The target is a glycosyltransferase from Escherichia coli: FKNNPSELTIFYPAVPRVFKNYELIISAARKLKEQSNIKFLLTISGTENAYAKYIISLAEGLDNVHFLGYLDKEKINHCYNISDIVCFPSRLETWGLPLSEAKERGKWVLASDFPFTRETLGSYEKKAFFDSNNDDMLVKLIIDFKKGNLKKDISDANFIYRNENVLVGFDELVNFITEEH

The starting binder is a nanobody, numbered sequentially along its chain: QVQLQESGGGLVQAGGSLRLSCATSTHTFSSANMAWFRQAPGKEREFVAVLNGIFGTTDYANSVKNRFTISRDNAKNTVYLQMNSLKPEDTAVYYCAASTRAGLPRSEEEYKNWGQGTQVTVSS

Co-folded model of the target and the binder:
């Protein structure tokens, strides 16, 4: 199932809504642009809404982020198959299907550290967590994976949960979202 | 430093064939939309063909459909344009270009990376 170790493909299948946090992926991709053979596959085209257009503009100058637009089931399955990592930086989900699908396919999952992501992944071993505001942590996890240094069930989840920006309730979540650019 | 380099142009008689090559110097474009454009003297640059690096889907300008075929050899990081049944109106400088944008973009504004071009001349 693992692709060529010198090539790394990261997939995030989500509709472009603000809570999906595509900004973190773009920020991480920019910090990784000098890393050969690391690429990101995103299921937005830039024409879906204002948020998608903003994300395309944020990605200006990046050649390591591929915008695939809407993908039907067959193309989604293809993207899962060619990907090494499913990245899930979402801050809020009503339906966590991409996490469940990645788990069922045995893919490594890098997910934002929230109760819902932990619950969906449960005892799944190919996982690691990052703070949804910390692109440097996401970059580190990606580099560690590429080097073969990312071990099964090696999440430092308590570190991410104890980060000063960890949300504790609905009021905290609403405030966090409204302060976001 | 040139990341896209076209080759294979030349002089050919009408009805003949040529294959253009576009070599990429990096792995960055392995999943990109790779396209060919052409510019005849005194005309605007126009879309010829595009291939999606992930799904292998293609699109062609009506003027070249069924005569030209775009393809890729992933092992060589090379995109090809096979041109059959060439006509004098196919005479142009042919450019290779790359885009990370969705779909099969036909507008040159969607392409941020370009080669230097290769001349194709079709004589009657």
């Amino acid at each position: 199932f693992k692709n060529n170790p010198s090539e790394l493909t990261i997939f995030y299948p989500a509709v472009p809504r603000v809570f999906k946090n595509y900004e973190l992926i773009i920020s991480a991709a920019r910090k990784l642009k000098e890393q050969s053979n690391i690429k990101f596959l995103l299921t937005i085209s830039g024409t879906e809404n204002a948020y998608a257009k903003y994300i395309i503009s944020l990605a200006e100058g990046l050649d390591n982020v591929h915008f695939l637009g809407y993908l039907d089931k067959e193309k989604i399955n293809h993207c899962y198959n060619i990907s090494d990592i499913v990245c899930f930086p979402s801050r809020l989900e009503t339906w966590g299907l991409p996490l469940s699908e990645a788990k069922e396919r045995g893919k490594w999952v890098l997910a934002s550290d929230f109760p819902f992501t932990r619950e969906t992944l449960g005892s799944y071993e190919k996982k690691a967590f990052f703070d949804s505001n910390n692109d440097d942590m996401l970059v580190k996890l990606i580099i560690d994976f590429k080097k073969g240094n990312l071990k099964k069930d090696i999440s430092d989840a308590n570190f991410i949960y104890r980060n000063e920006n960890v949300l504790v309730g609905f009021d905290e979540l609403v405030n966090f979202i409204t302060e976001e650019h | 430093q040139v990341q896209l380099q076209e080759s294979g142009g030349g002089l050919v008689q009408a009805g003949g064939s040529l294959r253009l090559s576009c070599a990429t110097s990096t792995h960055t474009f392995s999943s990109a939309n790779m396209a060919w454009f052409r510019q005849a003297p005194g005309k605007e640059r126009e879309f010829v063909a595009v291939l999606n690096g992930i799904f292998g889907t293609t699109d062609y300008a009506n003027s070249v459909k069924n005569r030209f075929t775009i393809s890729r050899d992933n092992a060589k990081n090379t995109v090809y344009l096979q041109m059959n049944s060439l006509k004098p109106e196919d005479t142009a400088v042919y450019y290779c270009a790359a885009s990370t944008r969705a779909g099969l973009p036909r507008s040159e504004e969607e392409y941020k990376n370009w080669g230097q071009g290769t001349q194709v001349t079709v004589s009657s």

Every structure and outcome here comes from computational prediction, and none has been measured in an experiment.

The first design puts alanine in place of Thr100 in the binder's CDR3. The threonine rests against the target's Asp63 and His66 and hydrogen-bonds to the backbone of Val65. The change is predicted to be deleterious, so the starting design remains the reference, the best so far. Alanine keeps only a backbone bond to target Phe67, probably because it is too small and lacks a hydroxyl.

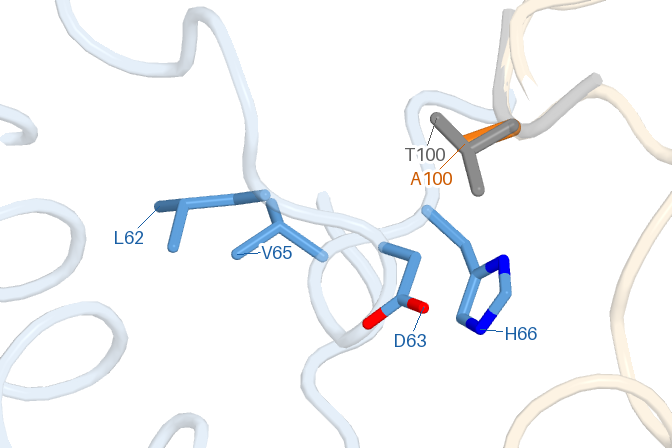
Alanine (orange) in place of Thr100 (gray), with target Asp63, Val65 and His66 in blue. The close-ups each come from a single predicted structure, whose polar contacts are dashed; the text goes by what most predictions agree on, which may be fewer bonds.

In CDR1, arginine goes in place of Ser31, which hydrogen-bonds to target Lys39 and touches His66. Predicted binding is stronger, and this design becomes the reference. Arginine still touches both residues and adds a salt bridge to target Glu7 and a hydrogen bond to Thr9. Its length and charge likely bring these partners within reach.

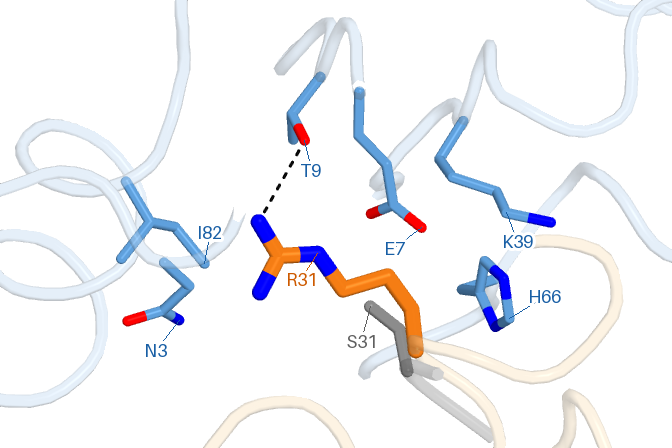
Arginine in place of Ser31, near target Glu7, Thr9, Lys39 and His66.

Next comes leucine in place of Ala102, a CDR3 residue that pairs backbones with target Phe67 and touches Leu68. Predicted binding is much weaker. Leucine keeps these interactions and also meets target Ser45, so the contacts do not explain the loss. Its bulk may strain the loop.

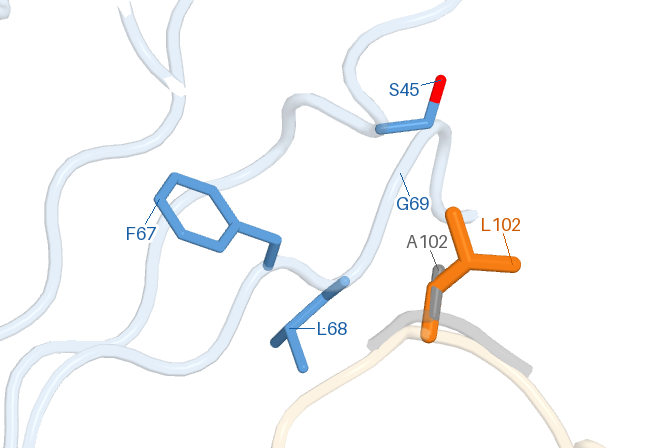
Leucine in place of Ala102, with target Ser45, Phe67 and Leu68.

Lysine in place of Arg101 alters a CDR3 side chain that only grazes target Ile56 and Phe67. The change is predicted to be neutral and is not kept. Lysine brushes the same residues, suggesting that little depends on which basic group sits here.

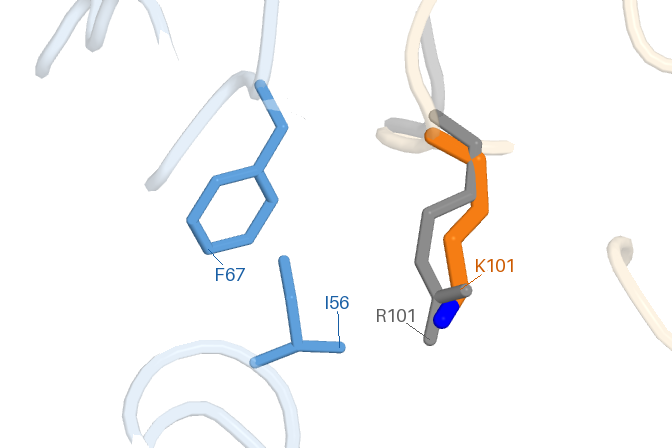
Lysine in place of Arg101, beside target Ile56 and Phe67.

Further along CDR3, glutamate goes in place of Gly103, which has no consistent contact with the target. This is predicted to be beneficial, and the reference now carries both Arg31 and Glu103. The glutamate forms a salt bridge with target Lys75, so the gain plausibly comes from giving that lysine a polar partner.

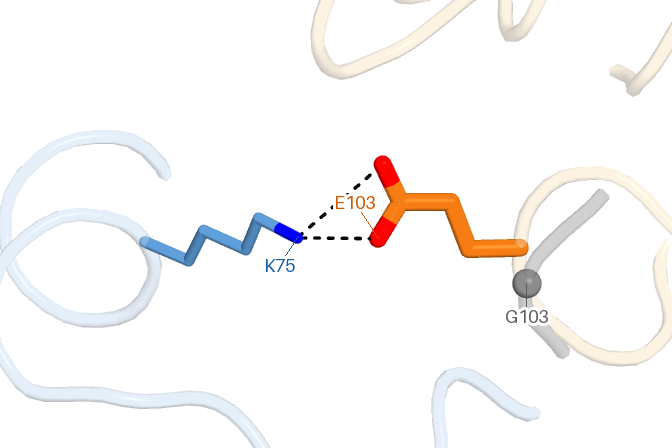
Glutamate in place of Gly103, with target Lys75.

In CDR2, arginine goes in place of Phe55, whose ring nestles among target Leu71, Lys75, His78 and Cys79. Predicted binding is far weaker. The binder can no longer be placed reliably, so its new contacts are unknown. A charged group probably suits this patch poorly, given its nonpolar surfaces and the nearby lysine.

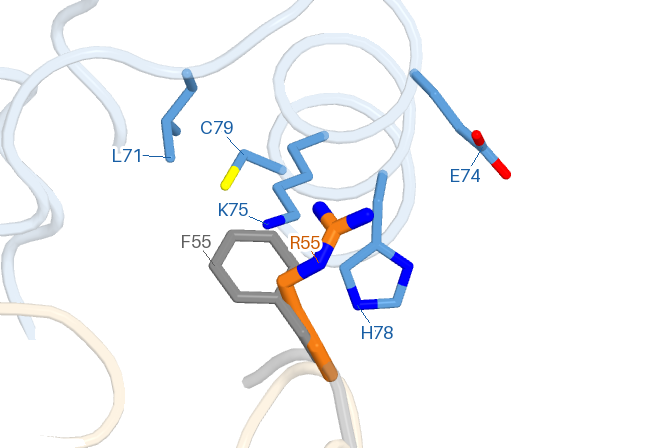
Arginine in place of Phe55, laid onto the reference pose by target Leu71, Lys75, His78 and Cys79.

Another design has phenylalanine in place of Arg101, which in the current reference lies against target Ile56 and Phe67. Predicted binding is essentially unchanged, and the reference stands. The ring meets the same residues, which suggests that this contact needs no positive charge.

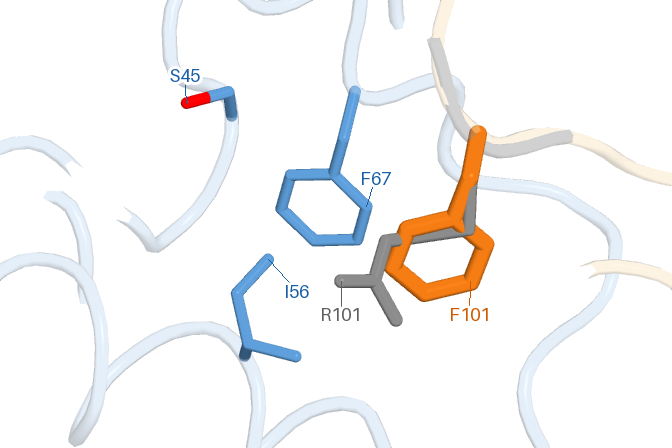
Phenylalanine in place of Arg101, near target Ile56 and Phe67.

Valine in place of Phe29 shrinks a CDR1 residue that only skims target Lys39 and Asp63. The change is predicted to be strongly deleterious. Valine makes no lasting contact, while the binder's His27 loses target Glu7 and its Thr28 loses a backbone bond to target Lys39. The phenylalanine may therefore matter mainly by holding CDR1 in shape.

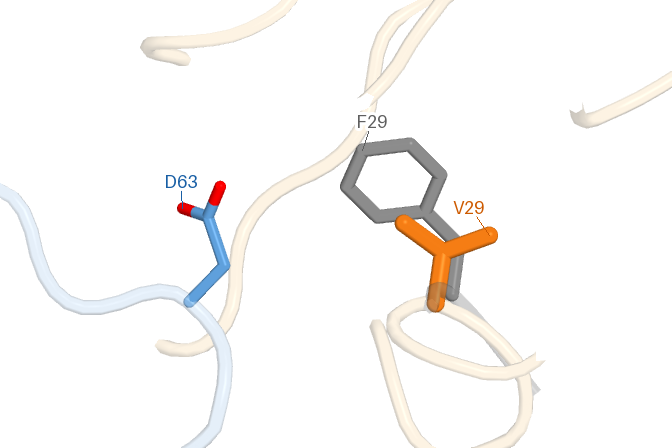
Valine in place of Phe29, with target Asp63.

At the end of CDR3, tyrosine goes in place of Asn113, which hydrogen-bonds to target Asp63. Predicted binding weakens. Tyrosine leans against the aspartate without making that bond, likely a poor trade beside a carboxylate.

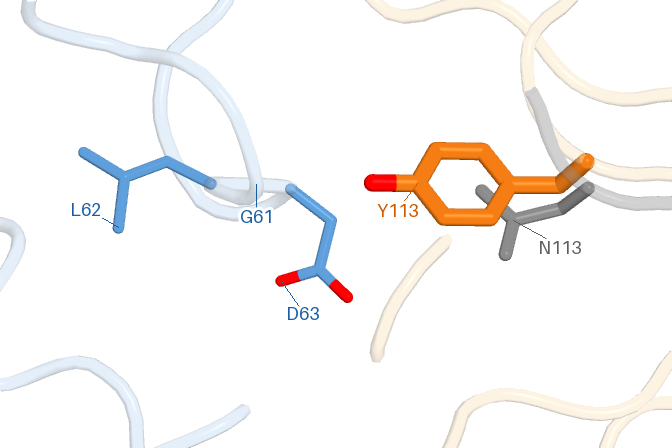
Tyrosine in place of Asn113, near target Gly61, Leu62 and Asp63.

Glutamine in place of Glu103 removes the charge that pairs with target Lys75. The predicted effect is neutral, so glutamate stays. Glutamine hydrogen-bonds to Lys75 and to the target backbone at Leu68 and Tyr70. Such bonds can apparently stand in for the salt bridge.

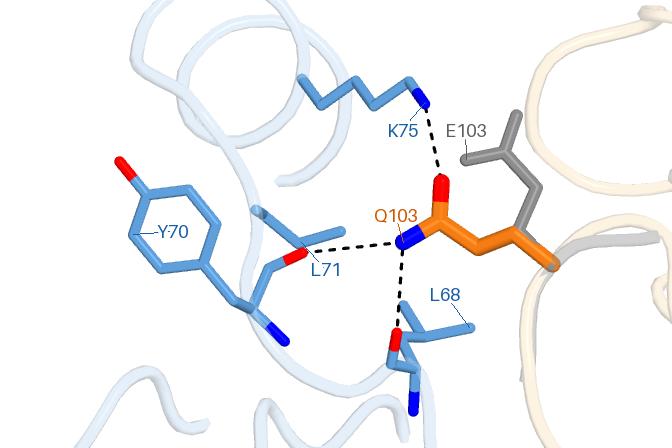
Glutamine in place of Glu103, with target Leu68, Tyr70 and Lys75.

Back in CDR1, arginine goes in place of Ser30, a hydrogen-bond partner of target Glu7. This is predicted to be deleterious. The binder's Arg30 and Arg31 both form salt bridges with Glu7, but its His27 loses that glutamate and its Thr28 loses the bond to target Lys39. Disturbing these neighbours may cost more than the charge pairs return.

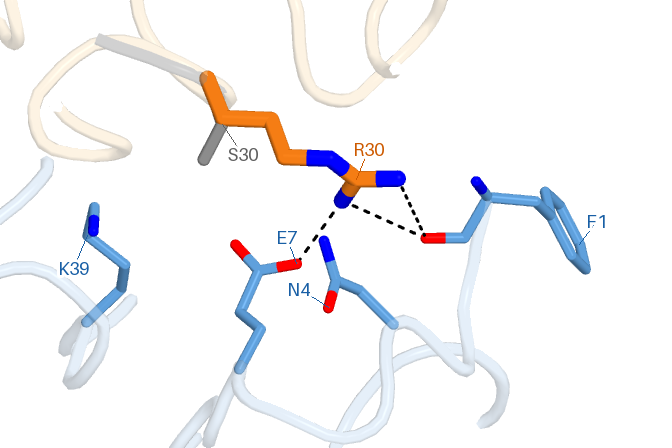
Arginine in place of Ser30, near target Asn4, Glu7 and Lys39.

The next design has glutamine in place of Thr28, the CDR1 residue with that backbone bond to target Lys39. Predicted binding is about the same, and threonine is retained. Glutamine preserves the bond and adds another to target Asp63, which may do little more than replace a bond to water.

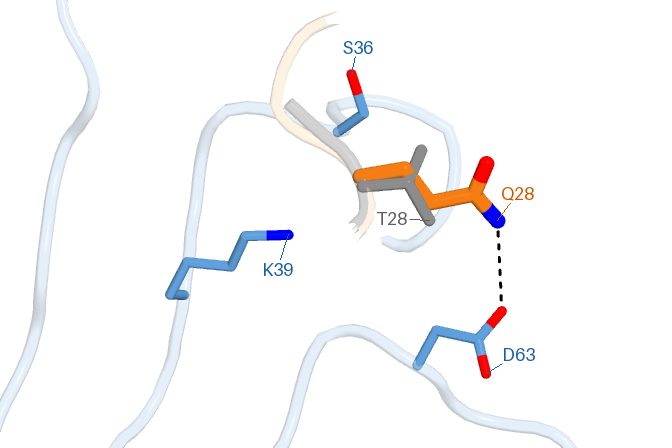
Glutamine in place of Thr28, with target Ser36, Lys39 and Asp63.

Serine in place of Phe55 puts a small polar group where the CDR2 ring meets target Leu71, Lys75, His78 and Cys79. Predicted binding falls sharply, and no trustworthy arrangement of the complex emerges. Since serine and arginine fare alike, loss of the ring's packing is the likeliest shared cause.

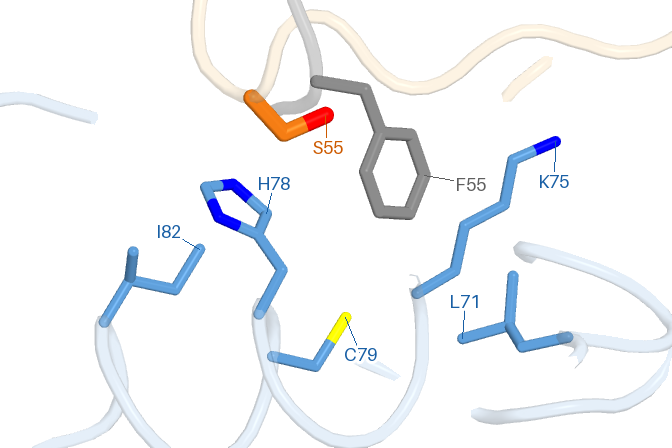
Serine in place of Phe55, with target Leu71, Lys75, His78 and Cys79.

Tryptophan in place of Ser30 exchanges the small CDR1 residue bonded to target Glu7 for a large ring system. The design is predicted to bind more weakly. Tryptophan lies against target Asn3 and Glu7 but gives up the hydrogen bond. Together with the arginine result, this suggests that the position prefers a small side chain.

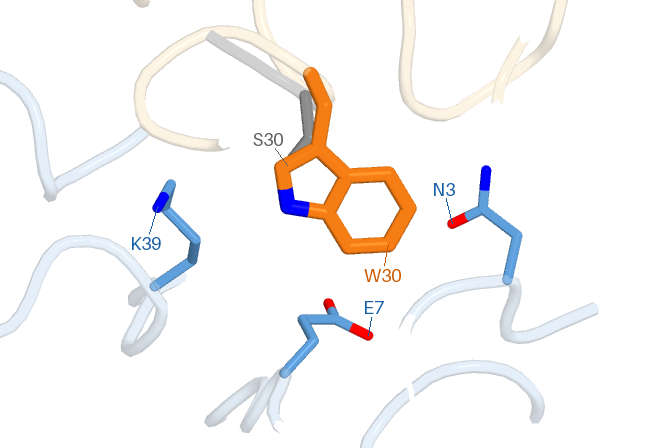
Tryptophan in place of Ser30, near target Asn3, Glu7 and Lys39.

In CDR3, tyrosine goes in place of Thr100, which touches target Asp63 and His66 and bonds to the Val65 backbone. The change is predicted to be highly deleterious. Tyrosine keeps the packing and the backbone pairing with target Phe67, but the Val65 bond disappears, as does the bond from binder Asn113 to target Asp63. Alanine loses these same bonds, so threonine's compact shape and well-placed hydroxyl both seem to matter.

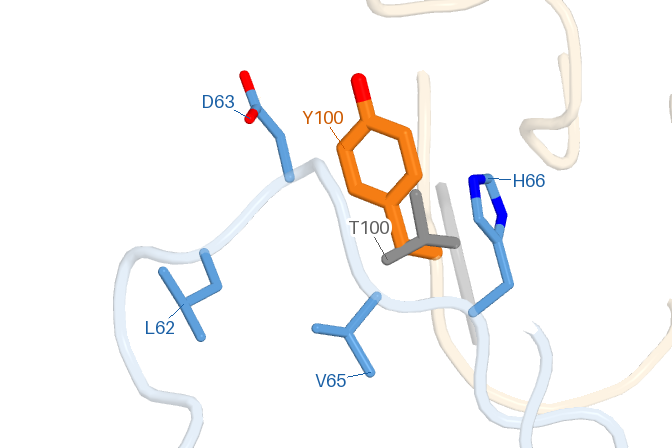
Tyrosine in place of Thr100, with target Asp63, Val65 and His66.

Aspartate goes in place of His27, a CDR1 residue that hydrogen-bonds to target Glu7, touches Ser36 and Asn37, and makes a backbone bond to Lys39. Predicted binding is stronger, making this the new reference. Aspartate hydrogen-bonds to Ser36, keeps Asn37 and Lys39, and leaves Glu7. The binder's Arg31 now pairs with Glu7 and bonds to the backbone of target Phe1, while binder Ser30 trades Glu7 for a backbone bond to target Asn3. The gain may reflect this wider rearrangement as well as the aspartate's own bond.

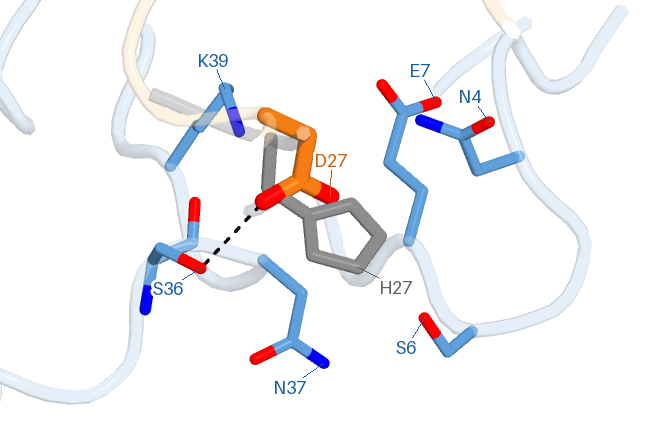
Aspartate in place of His27, near target Glu7, Ser36, Asn37 and Lys39.

The best design overall carries Asp27, Arg31 and Glu103, with a confidently modelled interface and much stronger predicted binding than the start: QVQLQESGGGLVQAGGSLRLSCATSTDTFSRANMAWFRQAPGKEREFVAVLNGIFGTTDYANSVKNRFTISRDNAKNTVYLQMNSLKPEDTAVYYCAASTRAELPRSEEEYKNWGQGTQVTVSS

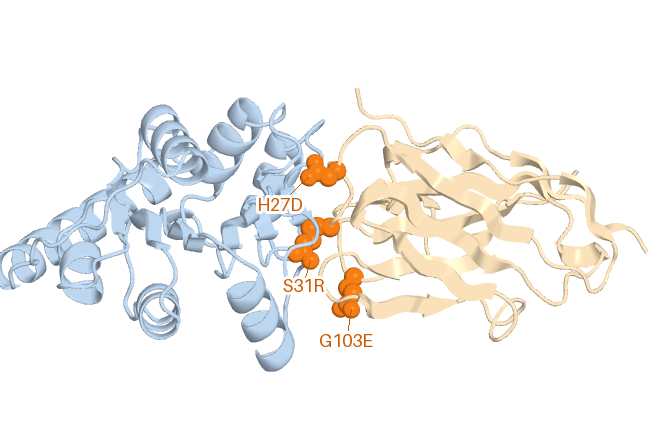
The final complex, with the target pale blue, the binder pale orange, and the changed side chains Asp27, Arg31 and Glu103 as orange spheres.

Against this target, the predictions favor keeping the binder's aromatic Phe55 on the patch around target His78, and its Thr100 and small Ala102 along the strand bearing target Val65 and Phe67. They also favor phenylalanine at binder position 29, probably as loop support, serine at 30, and asparagine at 113 to bond with target Asp63.

The predicted gains come from polar side chains around this core: aspartate at binder position 27 facing target Ser36, arginine at 31 reaching target Glu7, and glutamate or glutamine at 103 meeting target Lys75. Binder positions 28 and 101 tolerate the changes tried without benefiting. The predictions argue against adding bulk at 30, 100 or 102, removing the rings at 29 or 55, and giving up the hydrogen bonds at 100 and 113.